# Design review: a minibinder against a DUF3800 domain-containing protein

The target is a DUF3800 domain-containing protein from the Terrabacteria group, and the sequence used here may be a single domain of it.

Target sequence: MTARHVYVDETKHRDYLMVAAVVLGEDLTSARGVVQDLLKPGQQHLHMKDEADGRKETIAKTLAAADLRATVYDAGRRHHTQVLARAACLSALVDDLAASDVETLIVLDQDETLVQSDRRLLYHAVRAAGREATLRYEHRRAAAERLLGIPDAFAWCWAKGGYWRSHIRSVITVQTV

The site is largely helical. One helical stretch of the target runs from nonpolar V83, L84, A87 and A88 through S91 and A92 to acidic D95 and D96, and another supplies R120, L121, H124 and A125. The loop from R78 to T81 and the chain's end, Q175 to V177, complete the surface.

The binder is a helical miniprotein of 70 residues.

Starting sequence: MTAAEKKRYRTVMTANLILLPIFTDDYVDSYNKIATGEATSPAAYAKLEQDKKDLIMLIKAIIRTIRKNQ

Co-folded model of the target and the binder:
Amino acid sequence: MTARHVYVDETKHRDYLMVAAVVLGEDLTSARGVVQDLLKPGQQHLHMKDEADGRKETIAKTLAAADLRATVYDAGRRHHTQVLARAACLSALVDDLAASDVETLIVLDQDETLVQSDRRLLYHAVRAAGREATLRYEHRRAAAERLLGIPDAFAWCWAKGGYWRSHIRSVITVQTV
Amino acid sequence: MTAAEKKRYRTVMTANLILLPIFTDDYVDSYNKIATGEATSPAAYAKLEQDKKDLIMLIKAIIRTIRKNQ
């Protein structure tokens, strides 16, 4: 049984930010309940960008109150290309997860143009860390894995800054890459 | 350097070194397809040029990272 699930999304409008939300296997049902309760009738998944400000506030505050925690890997604008920025973020994520040999599944938001490059990078990063036996990864669409709504919401809030960042700061750890 | 700065430099260098065999394989594959005649289209030549540019850019990024870690 997978002991850790890591839900990953990024934002790249200005700064390149990758957000990784860790949910322990024992907490999956509770986390799914929190996200389910935030959905409007007929809504299949949370996408923060599409929500009115009042809903955005409710989503951010609810996720933080449920103690859903995440790390922001802040690549800023320090890298020549988004490919290099993303590689730095994924490498930092793997390094952090590799500190333990706990069974781990990384779930990345599926972008058809990134799946193959992500898999190639993660294959090498996981082997370089010596964790190929316990650290696995897959891509899912947000509609197929609603817990991807967690890093989506956190990425939006953190990128927006100020008032929005204040709602989630208590559950966010930041690492510069 | 602080501990956090050292960790960042290790992370960035590790990421770039992971990308190096990936970009090299893409360039070599594109080159060999043209050199052997397997690929002959304008799109194949454009891909080779792009793979070459990507590999050169990565090598420059690696060099810059090494120089900054001094």

Its helix 1 lies across the site. Binder T11, V12, A15, I18, L19 and I22 form a mostly nonpolar stripe, and binder R8 reaches the end of the target chain. Salt bridges flank the stripe, joining binder K7 to target D96 and binder D26 to target R120.

All structures and binding effects described here are computed predictions, and none has been measured. Each round makes one swap in the template, meaning the best binder design up to that point.

## The binder's helices and loop

Round 1 swaps L to M at position 58, in helix 2, and the mutant is predicted to be strongly affinity-reducing. Binder L58 only grazes target L84, yet with methionine there the complex can no longer be modelled with confidence. So light a contact does not explain the loss. One possibility is that the branched leucine helps seat helix 2 in a way that the longer, more flexible methionine cannot. The template keeps L58.

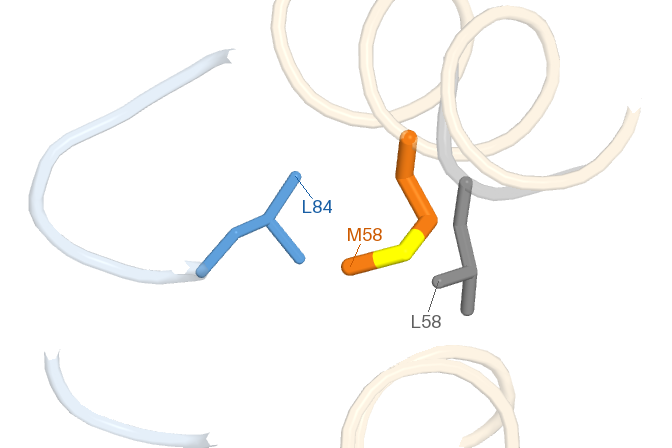
L to M at position 58 beside target L84, with the old side chain in gray, the new one in orange and the target residue in blue. Only one of the repeated predictions is pictured each time, with dashes for its possible hydrogen bonds; only those that persist from model to model count as bonds in the text.

Round 2 swaps V to A at position 12, in helix 1. The variant's predicted affinity sinks far below the template's. Binder V12 rests against target H79, whereas alanine hardly reaches the ring, and the hydrogen bond from binder R8 to the backbone of target V177 also disappears. Valine's bulk probably fills the space beside the target loop and steadies the neighbouring turn of the helix. V12 stays.

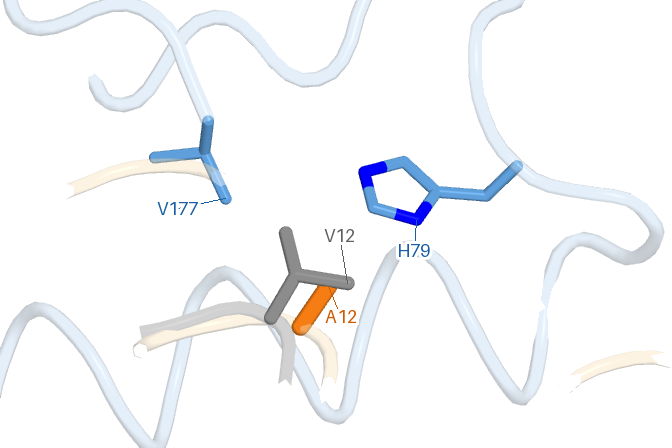
V to A at position 12, with target H79 and V177.

Round 3 swaps D to E at position 25, further along helix 1. Set against the template, the variant is about the same in modelled binding. Binder D25 sits at the fringe of target R120, and the longer glutamate reaches far enough to form a salt bridge. That may add little because binder D26 already pairs with the same arginine in the template. The swap is not carried forward.

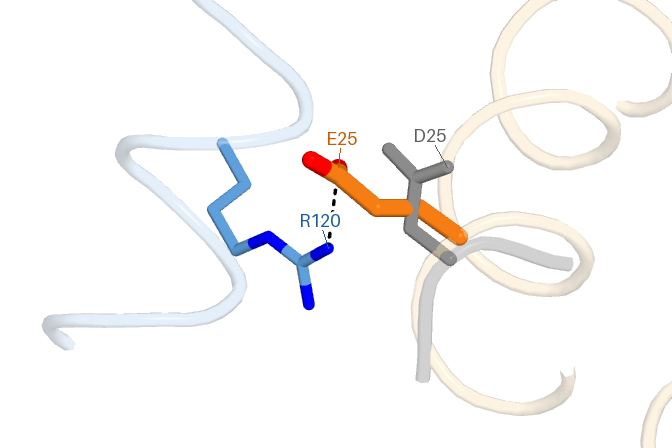
D to E at position 25, with target R120.

Round 4 swaps L to R at position 58. Should it be adopted, the target is expected to be held far more weakly. Leucine's light touch on target L84 gives way to a complex with no reliable predicted arrangement, so there are no new contacts to interpret. A charged group is a poor partner for a leucine, but uncharged methionine also fares badly, which suggests that shape matters here. The template is unchanged.

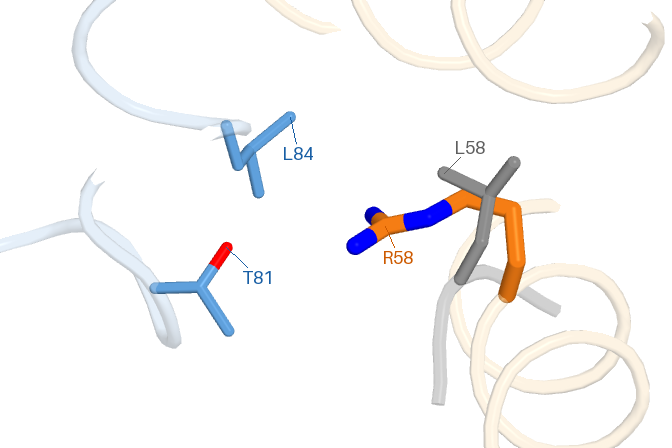
L to R at position 58, with target T81 and L84.

Round 5 swaps R to A at position 8, early in helix 1, and the prediction classes this mutant as sharply affinity-reducing. Binder R8 lies along target T176 and V177 and hydrogen-bonds to the V177 backbone, although it also sits near the like charge of target R78. Alanine retains only a faint contact with T176, and binder T11 loses its packing against target S91. The arginine's reach and hydrogen bonding apparently outweigh any repulsion, and R8 is retained.

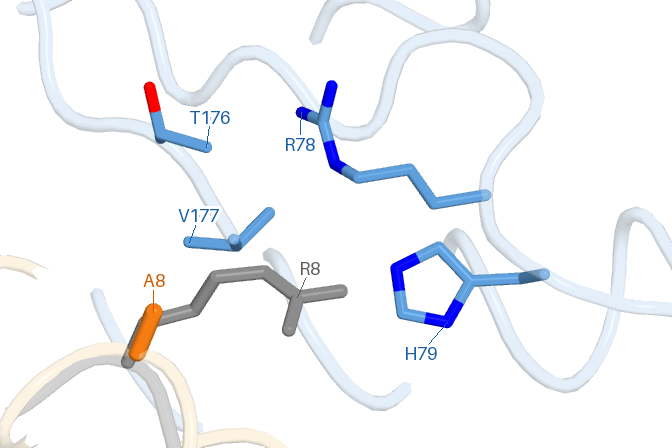
R to A at position 8, with target R78, H79, T176 and V177.

Round 6 swaps T to S at position 40, in a binder loop. The variant's computed affinity stays roughly level with the template's. Neither residue makes a lasting contact with the target, so removing a methyl group here plausibly leaves the interface alone. The template keeps T40.

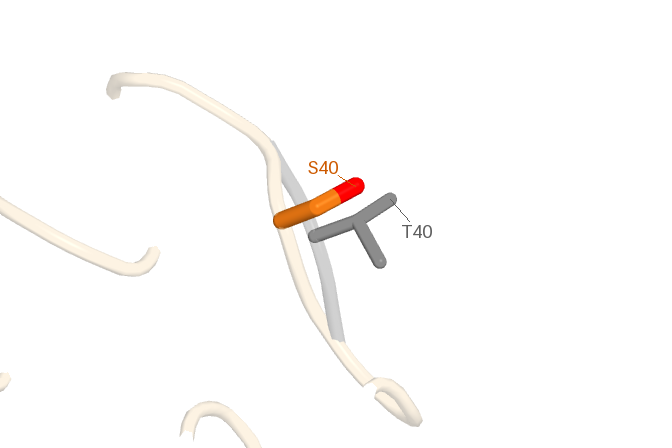
T to S at position 40, with no target residue near enough to be drawn.

## The patch around target H79 and L84

Round 7 swaps N to Y at position 16, in the middle of helix 1. Compared with the template, its predicted binding is far superior. Binder N16 only brushes target L84, while tyrosine lies against both L84 and target H79 and forms a hydrogen bond with the histidine. A leucine beside a histidine offers nonpolar surface next to a polar partner, and tyrosine's ring and hydroxyl seem suited to that mixture. The Y16 design becomes the template.

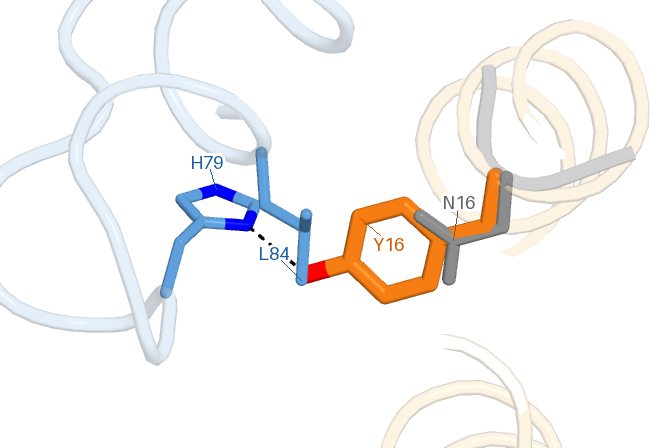
N to Y at position 16, with target H79 and L84.

Round 8 swaps L to F at position 58. With this change, the predicted hold on the target is much weaker. Leucine again makes only slight contact with target L84, and the phenylalanine variant cannot be placed on the target with confidence. Flexible, charged and aromatic replacements all fare alike, so hydrophobicity alone seems insufficient. Leucine's particular size and branching may be needed, though the contacts do not show why. L58 remains.

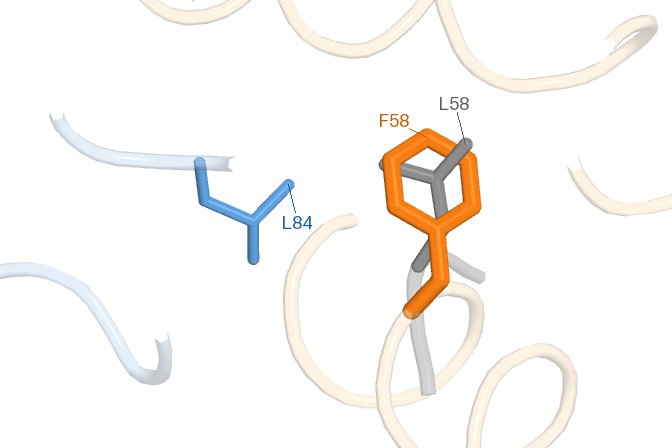
L to F at position 58, with target L84.

## The middle and far end of binder helix 1

Round 9 swaps T to A at position 14, a mutant predicted to be essentially affinity-neutral. Threonine and alanine both skim target S91, which suggests that the threonine's hydroxyl and methyl do little at the interface. The template keeps T14.

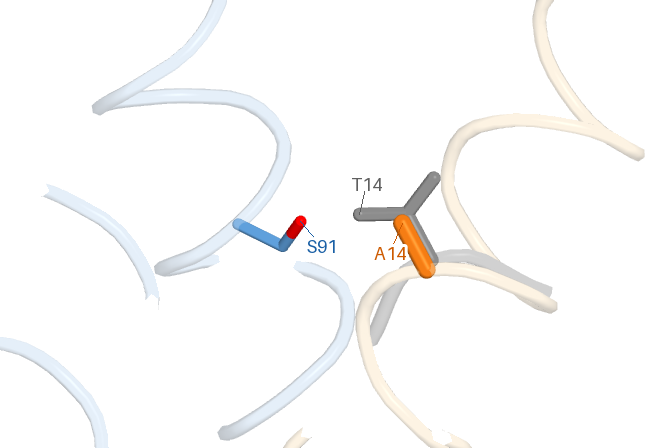
T to A at position 14, with target S91.

Round 10 swaps P to I at position 21. The variant's predicted affinity rises above the template's. Binder P21 has no persistent target contact, and isoleucine only just reaches target H124, so most of the change lies elsewhere. Binder T11 gains a backbone hydrogen bond with target S91 and a hydrogen bond to target D95, and binder L19 settles against target V83, while binder A15 loses its packing with target A88.

Proline lacks the amide hydrogen needed for regular helical hydrogen bonding and often bends a helix. Removing it plausibly lets helix 1 sit better along the site. I21 joins Y16 in the template.

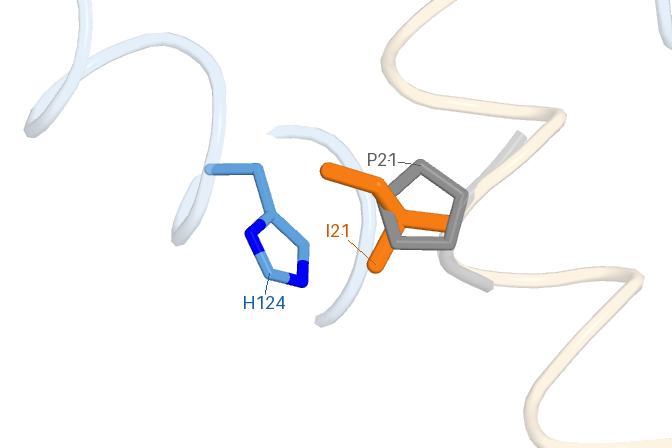
P to I at position 21, with target H124.

Round 11 swaps D to E at position 26. Beside the template, its computed binding is practically indistinguishable. Binder D26 forms a salt bridge with target R120, and glutamate preserves it while adding some packing against the arginine. Either acid appears to serve, with the extra contact perhaps offset by a more flexible side chain. D26 stays.

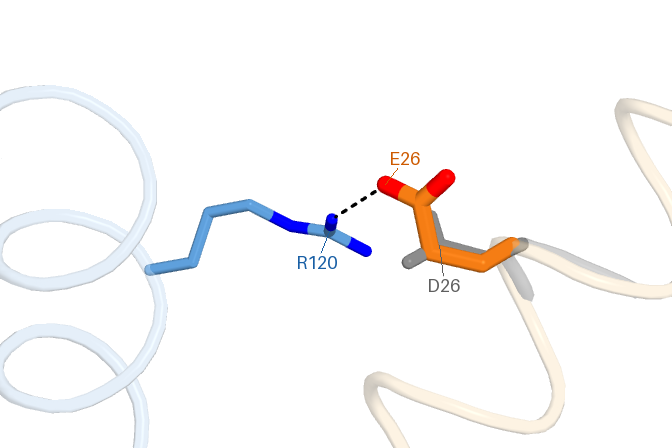
D to E at position 26, with target R120.

Round 12 swaps Y to W at position 16. Should tryptophan be adopted, the target is predicted to be held far more loosely. The larger ring still covers target H79 and L84, but a hydrogen bond to the L84 backbone replaces the one to H79. Elsewhere, binder R8 loses its hydrogen bond to the backbone of target V177, and binder M57 no longer rests on target H80.

The bulkier indole may shift the binder enough to disturb these neighbours. Taken with round 7, this suggests that asparagine is too small for the patch and tryptophan too large or poorly shaped. Y16 is retained.

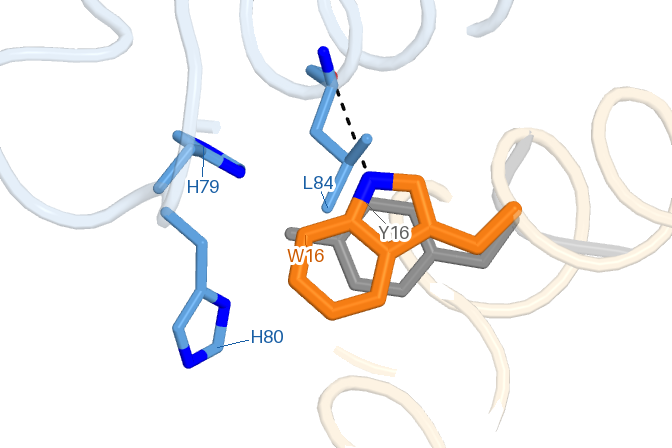
Y to W at position 16, with target H79, H80 and L84.

Round 13 swaps I to V at position 21, and the mutant's predicted class is affinity-neutral. Both side chains make only glancing contact with target H124. This supports the inference that round 10 owes more to losing proline than to gaining isoleucine in particular. The template keeps I21.

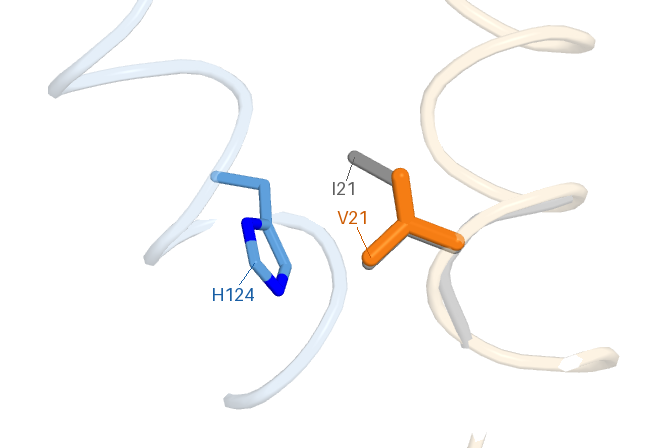
I to V at position 21, with target H124.

## The acidic edge at target D95 and D96

Round 14 swaps K to R at position 7, near the start of helix 1. The variant's modelled affinity remains about level with the template's. Binder K7 forms a salt bridge with target D96, whereas arginine gives it up and merely grazes target Q175. That bridge may therefore be worth little, as is common for ion pairs that compete with water. K7 stays.

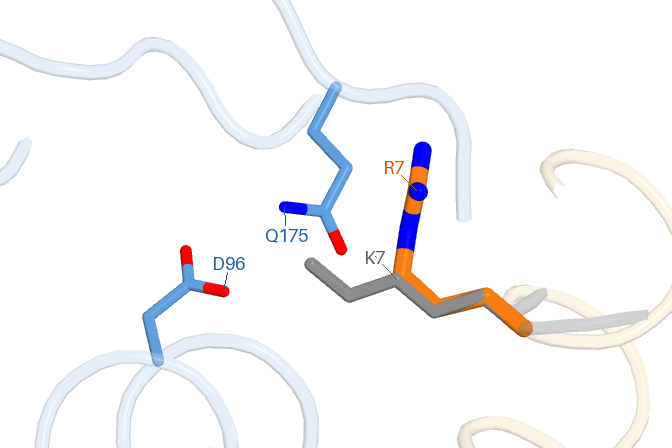
K to R at position 7, with target D96 and Q175.

Round 15 swaps T to V at position 11, also in helix 1. Set against the template, its predicted binding is much the same. Valine has nearly threonine's shape, and it keeps the backbone hydrogen bond with target S91 and the packing against target S91 and A92. Lacking a hydroxyl, it leans on target D95 without hydrogen-bonding to it.

Meanwhile binder R10 gains a salt bridge with target D95, and binder K7 gains packing and a hydrogen bond with target Q175. These may make up for the lost bond, or that bond may have contributed little. The swap is not carried forward.

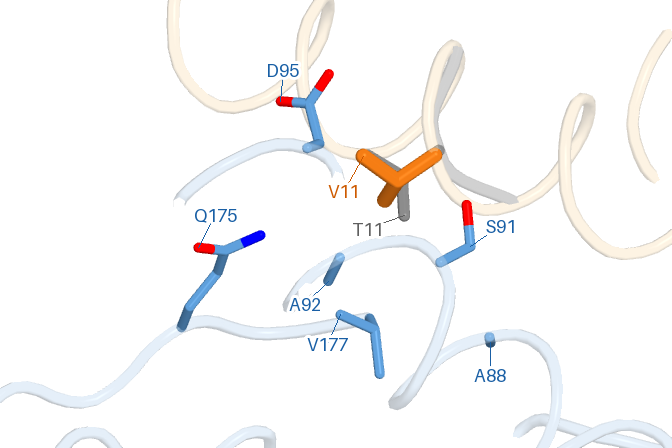
T to V at position 11, with target residues including S91, A92, D95 and Q175.

## The interface as a whole

The best design is the template from round 10, which carries N to Y at position 16 and P to I at position 21. Its predicted binding is far better than that of the starting design, and its interface is modelled with confidence.

Final sequence: MTAAEKKRYRTVMTAYLILLIIFTDDYVDSYNKIATGEATSPAAYAKLEQDKKDLIMLIKAIIRTIRKNQ

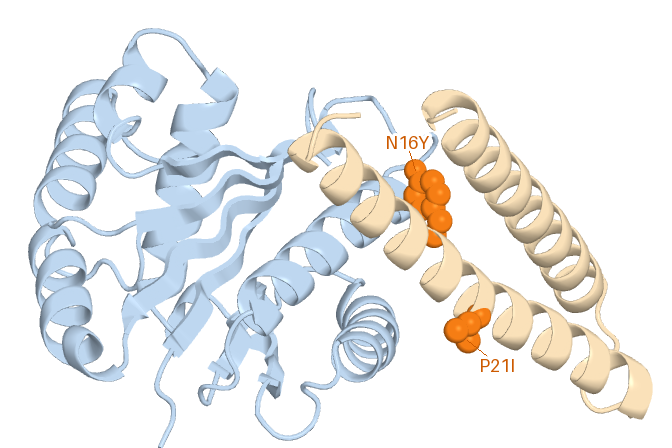
The whole final complex, with the target in pale blue, the binder in pale orange and the changed side chains, Y16 and I21, as orange spheres.

The predictions favor a binder that lays a helix, uninterrupted by proline at position 21, along the site. Binder A15, I18, L19, I22 and F23 provide a nonpolar face for target V83, L84, A87, L121, H124 and A125, and binder M57 covers target H80, T81 and L84. No round tests these binder positions, so their roles rest on the modelled contacts alone.

The polar margins appear tolerant. Lysine or arginine serves at binder position 7, threonine or valine at 11, and either acid at 25 and 26 near target R120, where an added salt bridge brings no clear predicted gain.

The strongest predicted preferences lie around the target's H79, L84 and chain end. They are for arginine at binder position 8 to reach the V177 backbone, valine at 12 to fill the space by H79, tyrosine at 16 to cover H79 and L84 while hydrogen-bonding to the histidine, and leucine at 58 beside L84. The predictions argue against trimming position 8 or 12 to alanine, enlarging 16 to tryptophan, or replacing L58 with methionine, arginine or phenylalanine.